An antibody Fv against an FkbM family methyltransferase

The surface we are looking at today was a patchwork of strands, short helices and loops, with charged side chains lying beside polar and aromatic ones. It belonged to an FkbM family methyltransferase from Bacteroidota, possibly a single domain of that protein, and the binder covering it was an antibody Fv. However plausible they sound, all the structures and binding effects here were computed, and none was measured.

The target: MKQVIKKDSNCIDVGAHKGEILSQIIRLAPEGTHFAFEPIPALFENLKNNFPQVTLYPYALCNSKGESYFQWVKNAPAYSGLKKRTYAVQMPEIDQIRVETERLDQVIPENTRIDFIKIDVEGAEFEVLKGAERILRDNSPIIIFECGLGASEFYMTDPNEVFTFFQNLNLNIYTLEGFIKKQLPLSKELFLNMYQQNSEYYFVVSP

The starting Fv: VH: QVQLVESGGGLVKPGGSLRLSCAASGFDFSSHFMTWIRQAPGQGLEWVSYITSKRGRGYYADSVKGRFTISRDNAKNSLFLQMNSLRVEDTAVYYCARNKNYSSLDVWGQGTTVTVSS VL: DIQMTQSPSSLSASVGDRVTITCRASQSIYQYVNWYQQKPGKAPKLLIYAASKLQSGVPSRFSGSGSGTDFTLTISSLQPEDFATYYCQQSFGDSKPTFGQGTRLEIK

Co-folded model of the target and the binder:
């Protein structure tokens, strides 16, 4: 984040949770306009109170507008998401809550520059990305998204489609370490291998 | 010290062409979306086109799509509007504007007048 | 396209009056409304963005409110320099920008 966020960068935090990333965004970009999304009501209210300068929405982002059910994991809220998944906690406490879904392209004003996007929605990352095609095409932002371990397989994510999606937008995929060290972007074959073997936790997308 | 200055307006016959220019100064031009707005005599404001930052992708109102082309030259801090196949209803003052937060237009030029008349 | 309807289309008021101008969107647009002031022969000037946020350098007598479909610009104590035409503008999502038809504020 520090290498790519400037004081006036406009940032989006998808899956803001307790606001850890959002705090860093505001510290690095105090002059920027920031948007955040958190569908869990208790977390959303805490974010509203702690970050009044941020434009906050209680939506679960995906590729369509509507209503859906959200799996709220009360004893490990970081694992909460639109689909059930394998949880790291013993005896998870799960409730279903009704949430509104939205596309990022619908919620972000058309003429607003977006420089950086963080996506951590426990496996729904590609659905978020598909709902953001305009923003990605128009802004070529730096994107950090978490994928792999115990989440993305429940959404039937095809890593071929992920790579092709970014390729069609003229965007490159990096490992987090590779991006920081200014290495070459991943080839399709290497990305597929890393994704399927779950050998990387974060990926960076950049022009 | 942020400033936008339009030029290139004038009188033209229907079917003619004009190229408007907007010179920008006092800010990082290449990192901003830019917009053209027009105002016909005695009328309200009408969005014409905007272009995204950097190399830029243009978007157009239906009334001008296919006839107008927005472009930018970041090395010269300049925004352009190429207007072809002009019609009488294109008569207006044309403003360039800088896009900011929530797609607000926080800086405007003084405008350049385009008159399309026989 | 999203239509923005301003009300009233014109009004007369005296210095010191509280003035309210409304803008209605043809669909919900969250808080994505910007307000502009335009004096005769001059370019518009941004007053309010995102329904309620005051642009830098704009006097605090200007305020905005609303969300969804109904939005309001308020001038709490009208000054001589406030006689102008006022426009709202939507900037919602995938929609092309549109302006209201304007409200002319005249001295009584």
């Amino acid at each position: 984040m520090k290498q790519v966020i400037k004081k006036d960068s406009n940032c989006i935090d998808v899956g803001a949770h307790k606001g850890e990333i959002l705090s860093q965004i505001i510290r690095l970009a105090p002059e920027g306009t920031h948007f955040a999304f958190e569908p869990i009501p208790a977390l959303f209210e805490n974010l509203k109170n702690n970050f009044p300068q941020v434009t906050l929405y209680p939506y679960a982002l995906c590729n369509s507008k509507g209503e859906s059910y959200f799996q709220w994991v009360k004893n490990a809220p970081a694992y909460s998401g639109l689909k059930k998944r394998t949880y790291a906690v013993q005896m998870p406490e799960i409730d279903q809550i009704r949430v509104e879904t939205e596309r990022l392209d619908q919620v972000i004003p058309e003429n607003t520059r977006i420089d950086f996007i963080k996506i951590d929605v426990e496996g729904a990352e590609f659905e978020v990305l598909k709902g953001a095609e305009r923003i990605l095409r128009d802004n070529s932002p730096i994107i950090i998204f978490e994928c792999g371990l115990g989440a993305s397989e429940f959404y039937m994510t095809d890593p071929n489609e992920v790579f092709t999606f970014f390729q069609n937008l003229n965007l490159n995929i990096y490992t987090l370490e590779g991006f920081i060290k200014k290495q070459l972007p991943l080839s399709k074959e290497l990305f597929l291998n890393m994704y399927q073997q779950n050998s990387e936790y974060y990926f960076v997308v950049s022009p | 010290q942020v400033q936008l200055v339009e030029s290139g307006g004038g009188l033209v016959k229907p079917g003619g062409s004009l190229r408007l220019s907007c010179a920008a100064s006092g800010f990082d031009f290449s990192s901003h979306f830019m917009t053209w707005i027009r105002q016909a005599p005695g009328q309200g404001l009408e969005w014409v086109s905007y272009i995204t930052s950097k190399r830029g992708r243009g978007y157009y109102a239906d009334s001008v799509k296919g006839r107008f082309t927005i472009s930018r030259d970041n090395a010269k801090n300049s925004l352009f509007l190429q207007m072809n196949s002009l019609r009488v209803e294109d008569t207006a003052v044309y403003y360039c504007a800088r896009n900011k937060n929530y797609s607000s237009l926080d800086v405007w030029g003084q405008g350049t007048t385009v008159t399309v008349s026989s | 396209d999203i239509q923005m309807t301003q009300s009233p289309s014109s009004l007369s008021a005296s210095v010191g009056d509280r003035v309210t101008i409304t803008c209605r969107a043809s669909q919900s647009i969250y808080q994505y409304v910007n307000w502009y002031q335009q004096k005769p022969g001059k370019a518009p000037k941004l007053l309010i963005y995102a329904a309620s946020k005051l642009q830098s350098g704009v006097p605090s007598r200007f305020s905005g409110s609303g969300s969804g479909t109904d939005f309001t610009l308020t001038i709490s104590s009208l000054q001589p320099e406030d006689f102008a035409t006022y426009y709202c503008q939507q900037s919602f999502g995938d929609s092309k920008p549109t302006f209201g038809q304007g409200t002319r504020l005249e001295i009584k």

I will mark heavy-chain residues H: and light-chain residues L:, leaving target residues without a prefix. Numbering runs sequentially along each chain, rather than by an antibody scheme.

The target loop from Pro109 to Arg113 ran between the two chains. The heavy chain also reached Arg137, Asp138 and Asn139 on a helix, and Thr33 and Thr55 on strands, while the light chain covered Tyr57, Tyr59 and Val107. Each candidate was made from, and compared with, the best design so far, which I will call the template.

1. Given tyrosine in place of H:Phe33, the model expected greatly improved binding. In CDR-H1, the phenylalanine had rested against Asn111, Arg113 and Asn139. Tyrosine still lay against the first two and now hydrogen-bonded to Asn139. The added hydroxyl presumably gave that amide a polar partner without sacrificing the ring. This candidate became the template.

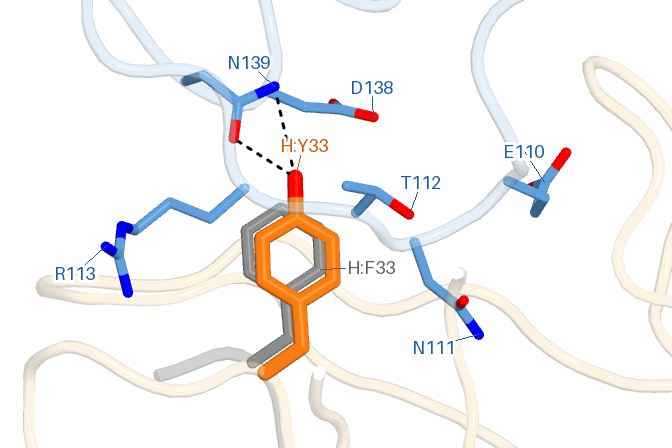
Tyrosine in place of H:Phe33 near Asn111, Arg113 and Asn139, with the old side chain gray, the new one orange and target residues blue. Throughout, dashed lines are the polar contacts of just the one model drawn; the text goes by what most predictions agree on, which may be fewer bonds.

2. The prediction for histidines in place of both H:Asn101 and H:Tyr102 was a large setback. Yet these CDR-H3 positions kept their contacts: H:His101 still hydrogen-bonded to Thr33, and H:His102 lay against Thr33 and Phe35 and bonded to Thr55. Next door, H:Ser103 lost a backbone hydrogen bond to Thr112. That hardly explained so large a drop, and neither mutation could be singled out. The template stayed.

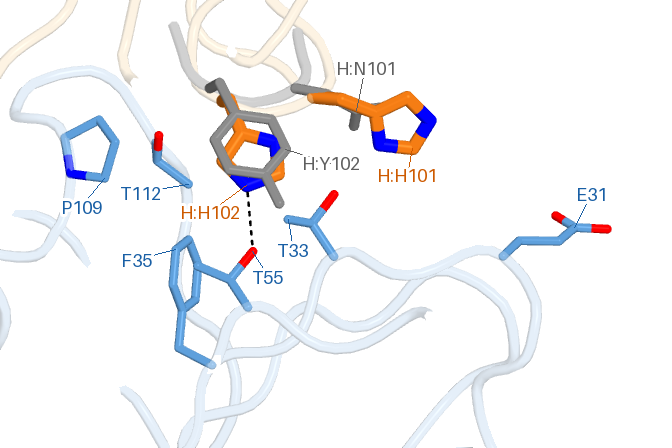
Histidines in place of H:Asn101 and H:Tyr102, with Thr33, Phe35, Thr55 and Thr112.

3. With leucine in place of H:Tyr59 and aspartate in place of L:Tyr30, predicted binding was severely impaired. The CDR-H2 tyrosine had hydrogen-bonded to Arg137 and Asp138. The CDR-L1 tyrosine had leaned on the target's Tyr57, Tyr59 and Val107 and bonded to Glu102. The model could not place this candidate reliably, so I have no new contacts to describe. Leucine lacks a hydroxyl, and aspartate might repel Glu102, so either could have been responsible. Both were dropped.

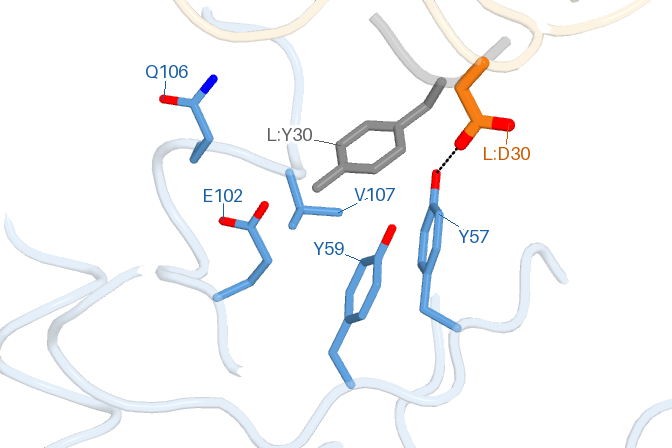
Aspartate in place of L:Tyr30, with the target's Tyr57, Tyr59, Glu102 and Val107.

4. With leucine in place of L:Tyr32 and tyrosine in place of L:Phe92, the Fv was predicted to grip the target far less well. L:Tyr32, in CDR-L1, had hydrogen-bonded to Tyr57 and the Val107 backbone while nestling against Val107 and Pro109. L:Phe92, in CDR-L3, had simply rested on Gln106. Again no trustworthy pose emerged. Leucine could make neither of those hydrogen bonds, which made it the likelier cause, but this pair could not settle the matter. Neither was kept.

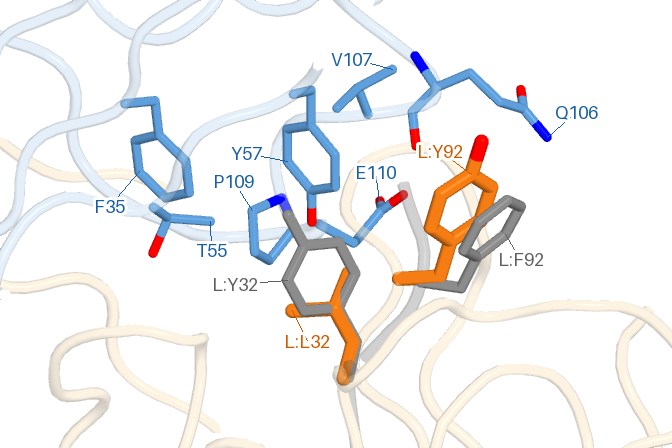
Leucine in place of L:Tyr32 and tyrosine in place of L:Phe92, overlaid on the template's pose near Tyr57, Gln106, Val107 and Pro109.

5. The computed effect on affinity of glycine in place of H:Ser103 was beneficial. This CDR-H3 serine had made hydrogen bonds along Glu110, Asn111 and Thr112, whereas glycine only grazed them. So the contacts did not explain the gain. Perhaps removing the side chain relieved crowding, or let the loop adopt an easier backbone conformation. This became the template.

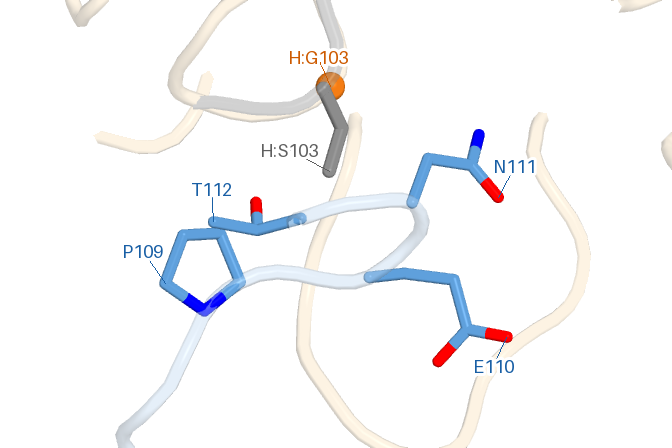
Glycine in place of H:Ser103, beside Glu110, Asn111 and Thr112.

6. Given only tyrosine in place of L:Phe92, the model expected essentially unaltered binding. Either ring just brushed Gln106 and Glu110, and a new hydrogen bond from H:Asn99 to Asn111 brought no evident benefit. Although the template had since changed, this pointed further toward the leucine as the trouble in candidate 4. Phenylalanine stayed.

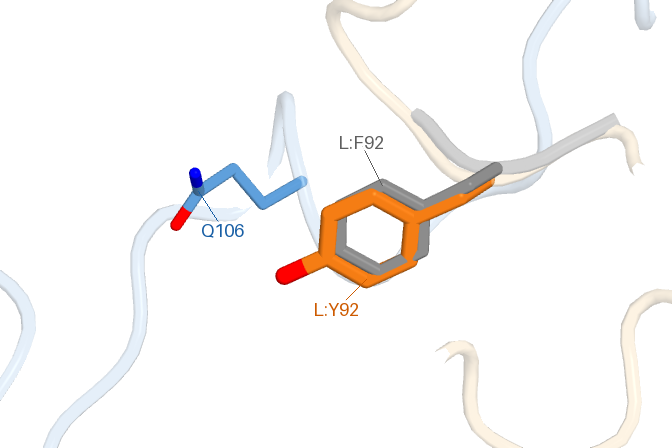
Tyrosine in place of L:Phe92, beside Gln106.

7. For glutamate in place of H:Tyr102, the forecast was a setback. Glutamate still touched Thr33, but the packing against Phe35 and the hydrogen bond to Thr55 were gone. A flexible, charged side chain was probably a poor cover for this partly nonpolar strand surface. Since histidine had also appeared in a losing candidate, I would not assume that just any ring would do. The tyrosine was retained.

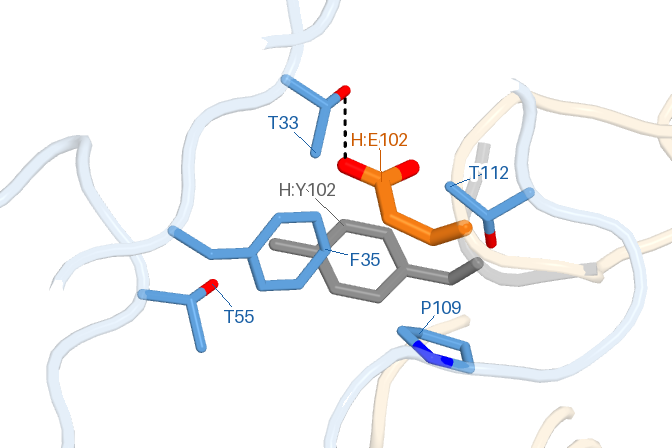
Glutamate in place of H:Tyr102, with Thr33, Phe35 and Thr55.

8. Under alanine in place of L:Tyr32, modelled binding was badly impaired, and no reliable pose was found. A methyl group could hardly fill the space against Val107 and Pro109, and could not hydrogen-bond to Tyr57 or the Val107 backbone. This time the mutation stood alone, so the loss could be traced to this position. The template was unchanged.

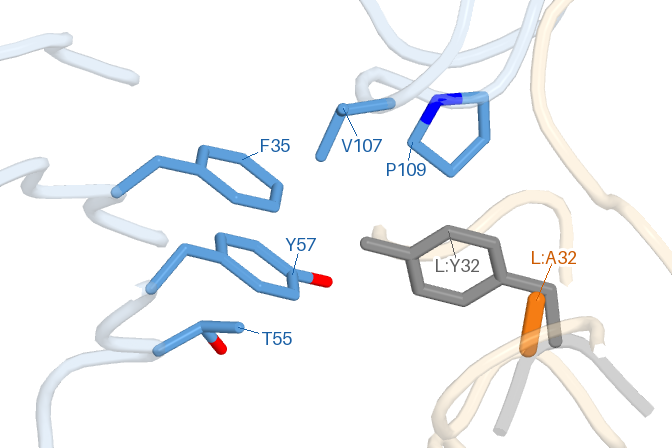
Alanine in place of L:Tyr32, with Tyr57, Val107 and Pro109.

9. With arginine in place of H:Tyr50, the predicted grip was much weaker. This CDR-H2 tyrosine had lain against Glu110 and Asn111, hydrogen-bonding to both. Arginine looked attractive locally, touching both, bonding to Asn111 and forming a salt bridge with Glu110. Elsewhere, however, H:Arg57 lost its salt bridge to Asp138 and L:Asp94 its backbone bond to Glu110, while H:Arg55 found new partners in Ser140 and the Leu169 backbone. I infer a rearrangement that cost more than the new charge pair returned. We kept the tyrosine.

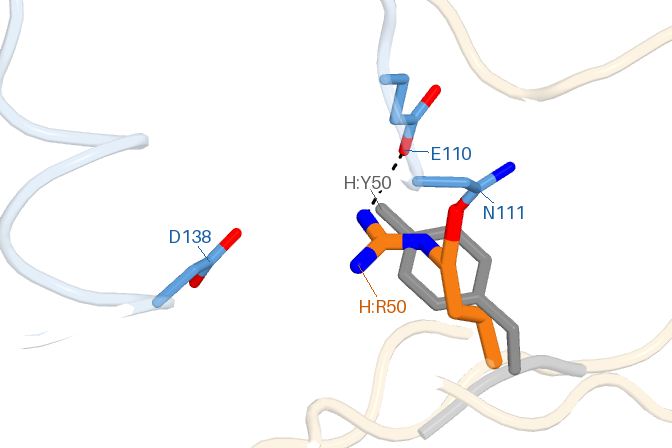
Arginine in place of H:Tyr50, with Glu110, Asn111 and Asp138.

10. The expected effect on affinity of tryptophan in place of L:Ser91 was strongly detrimental. The CDR-L3 serine had shared a backbone-to-backbone hydrogen bond with Glu110, and tryptophan traded it for packing against Glu110 and Asn111. Some contacts appeared elsewhere, but H:Tyr33 came away from Arg113, H:Tyr50 from Asn111 and H:Tyr59 from Asp138. The bulky indole seemed to act as a wedge, and it was not carried forward.

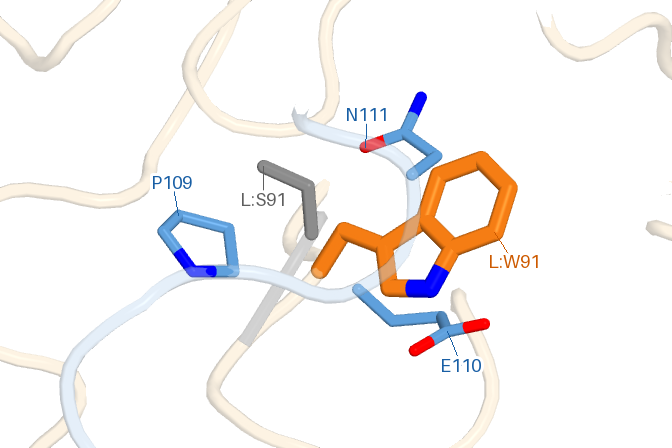
Tryptophan in place of L:Ser91, with Pro109, Glu110 and Asn111.

11. Given asparagine in place of L:Ser91 and glycine in place of L:Asp94, the model expected improved binding. Asparagine preserved the backbone bond to Glu110 and added a hydrogen bond to Asn111. Also in CDR-L3, the aspartate had formed salt bridges with Arg103 and Arg134, but sat close to the negative Asp105 and Glu110. Glycine gave up attraction and repulsion alike, keeping the backbone bond to Glu110. The new bond, the relief of repulsion, or both may have helped. The pair entered the template together.

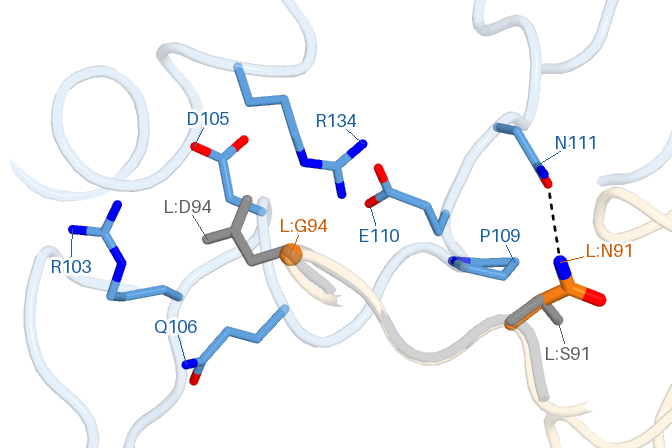
Asparagine in place of L:Ser91 and glycine in place of L:Asp94, with Arg103, Asp105, Glu110, Asn111 and Arg134.

12. Isoleucine in place of H:Asn101 came out as a predicted setback. It exchanged the hydrogen bond to Thr33 for packing against Asn10, Thr33 and Thr112. All of those neighbours were polar, so a hydrocarbon side chain probably made poor compensation for the amide. Asparagine remained.

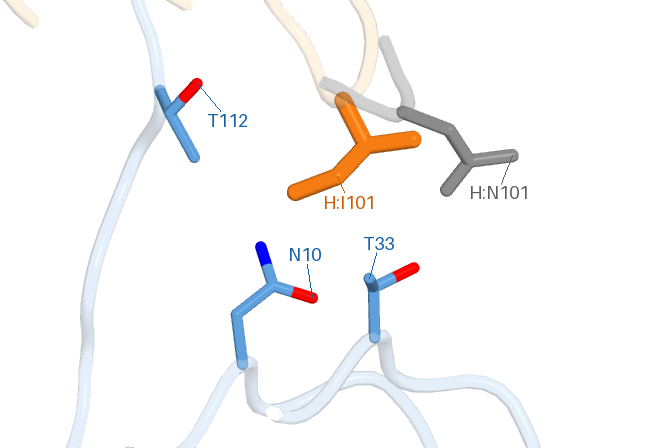
Isoleucine in place of H:Asn101, with Asn10, Thr33 and Thr112.

13. Under tyrosine in place of L:Phe92, now on the updated template, predicted binding was preserved at about the same level. Phenylalanine had only skimmed Gln106 and Glu110, while tyrosine settled more closely against Gln106. Its hydroxyl found no hydrogen-bond partner on the target, which may be why little changed. The template stood.

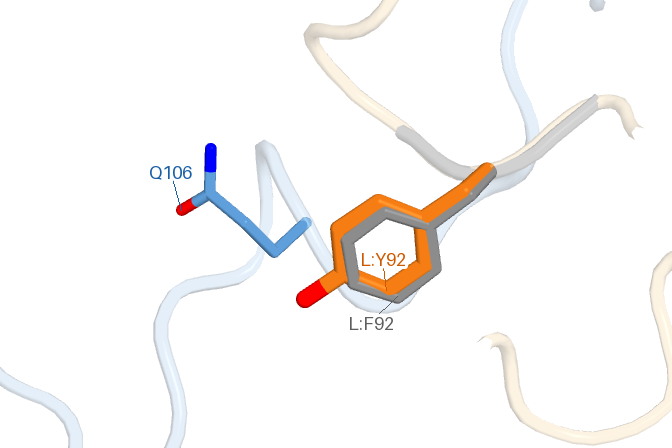
Tyrosine in place of L:Phe92, next to Gln106.

14. With arginine in place of L:Tyr32, the Fv was expected to hold the target far more weakly, and the model gave no dependable pose. Arginine had length and hydrogen-bond donors, but apparently could not replace a rigid ring against Val107 and Pro109 with a hydroxyl near Tyr57. Like leucine and alanine here, it was discarded.

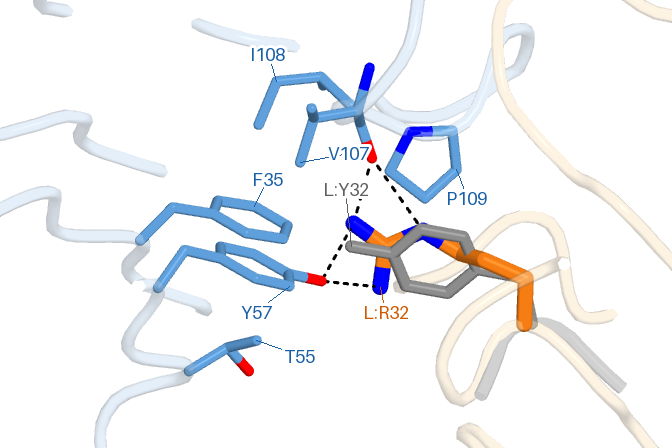
Arginine in place of L:Tyr32, with Tyr57, Val107 and Pro109.

The best design overall was therefore candidate 11, carrying H:Tyr33, H:Gly103, L:Asn91 and L:Gly94. It was predicted to bind far better than the starting Fv, and the model was confident of its interface.

Its sequence: VH: QVQLVESGGGLVKPGGSLRLSCAASGFDFSSHYMTWIRQAPGQGLEWVSYITSKRGRGYYADSVKGRFTISRDNAKNSLFLQMNSLRVEDTAVYYCARNKNYGSLDVWGQGTTVTVSS VL: DIQMTQSPSSLSASVGDRVTITCRASQSIYQYVNWYQQKPGKAPKLLIYAASKLQSGVPSRFSGSGSGTDFTLTISSLQPEDFATYYCQQNFGGSKPTFGQGTRLEIK

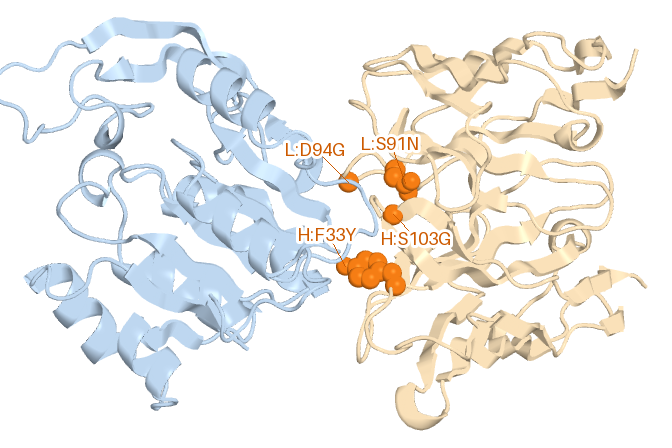
The whole final complex, with the target pale blue, the binder pale orange and side chains that differ from the start as orange spheres.

So what did this target want? The predictions favored tyrosines that combined packing with hydrogen bonding: H:Tyr33 at Asn111, Arg113 and Asn139, H:Tyr50 at Glu110 and Asn111, H:Tyr102 at Thr33, Phe35 and Thr55, and L:Tyr32 at Tyr57, Val107 and Pro109. They also supported keeping H:Tyr59 and L:Tyr30, although those were only changed together.

Along the loop from Glu110 to Thr112, they favored compact residues that left room for backbone hydrogen bonds: H:Gly103, which bonded to Thr112 in the final model, and the pairing of L:Asn91 with L:Gly94. Beside Thr33 they preferred the polar H:Asn101, while position L:92 accepted phenylalanine or tyrosine. They argued against a bulky ring at L:91, a greasy side chain at H:101, and trading the interface tyrosines for small or charged residues, even when a new salt bridge was on offer.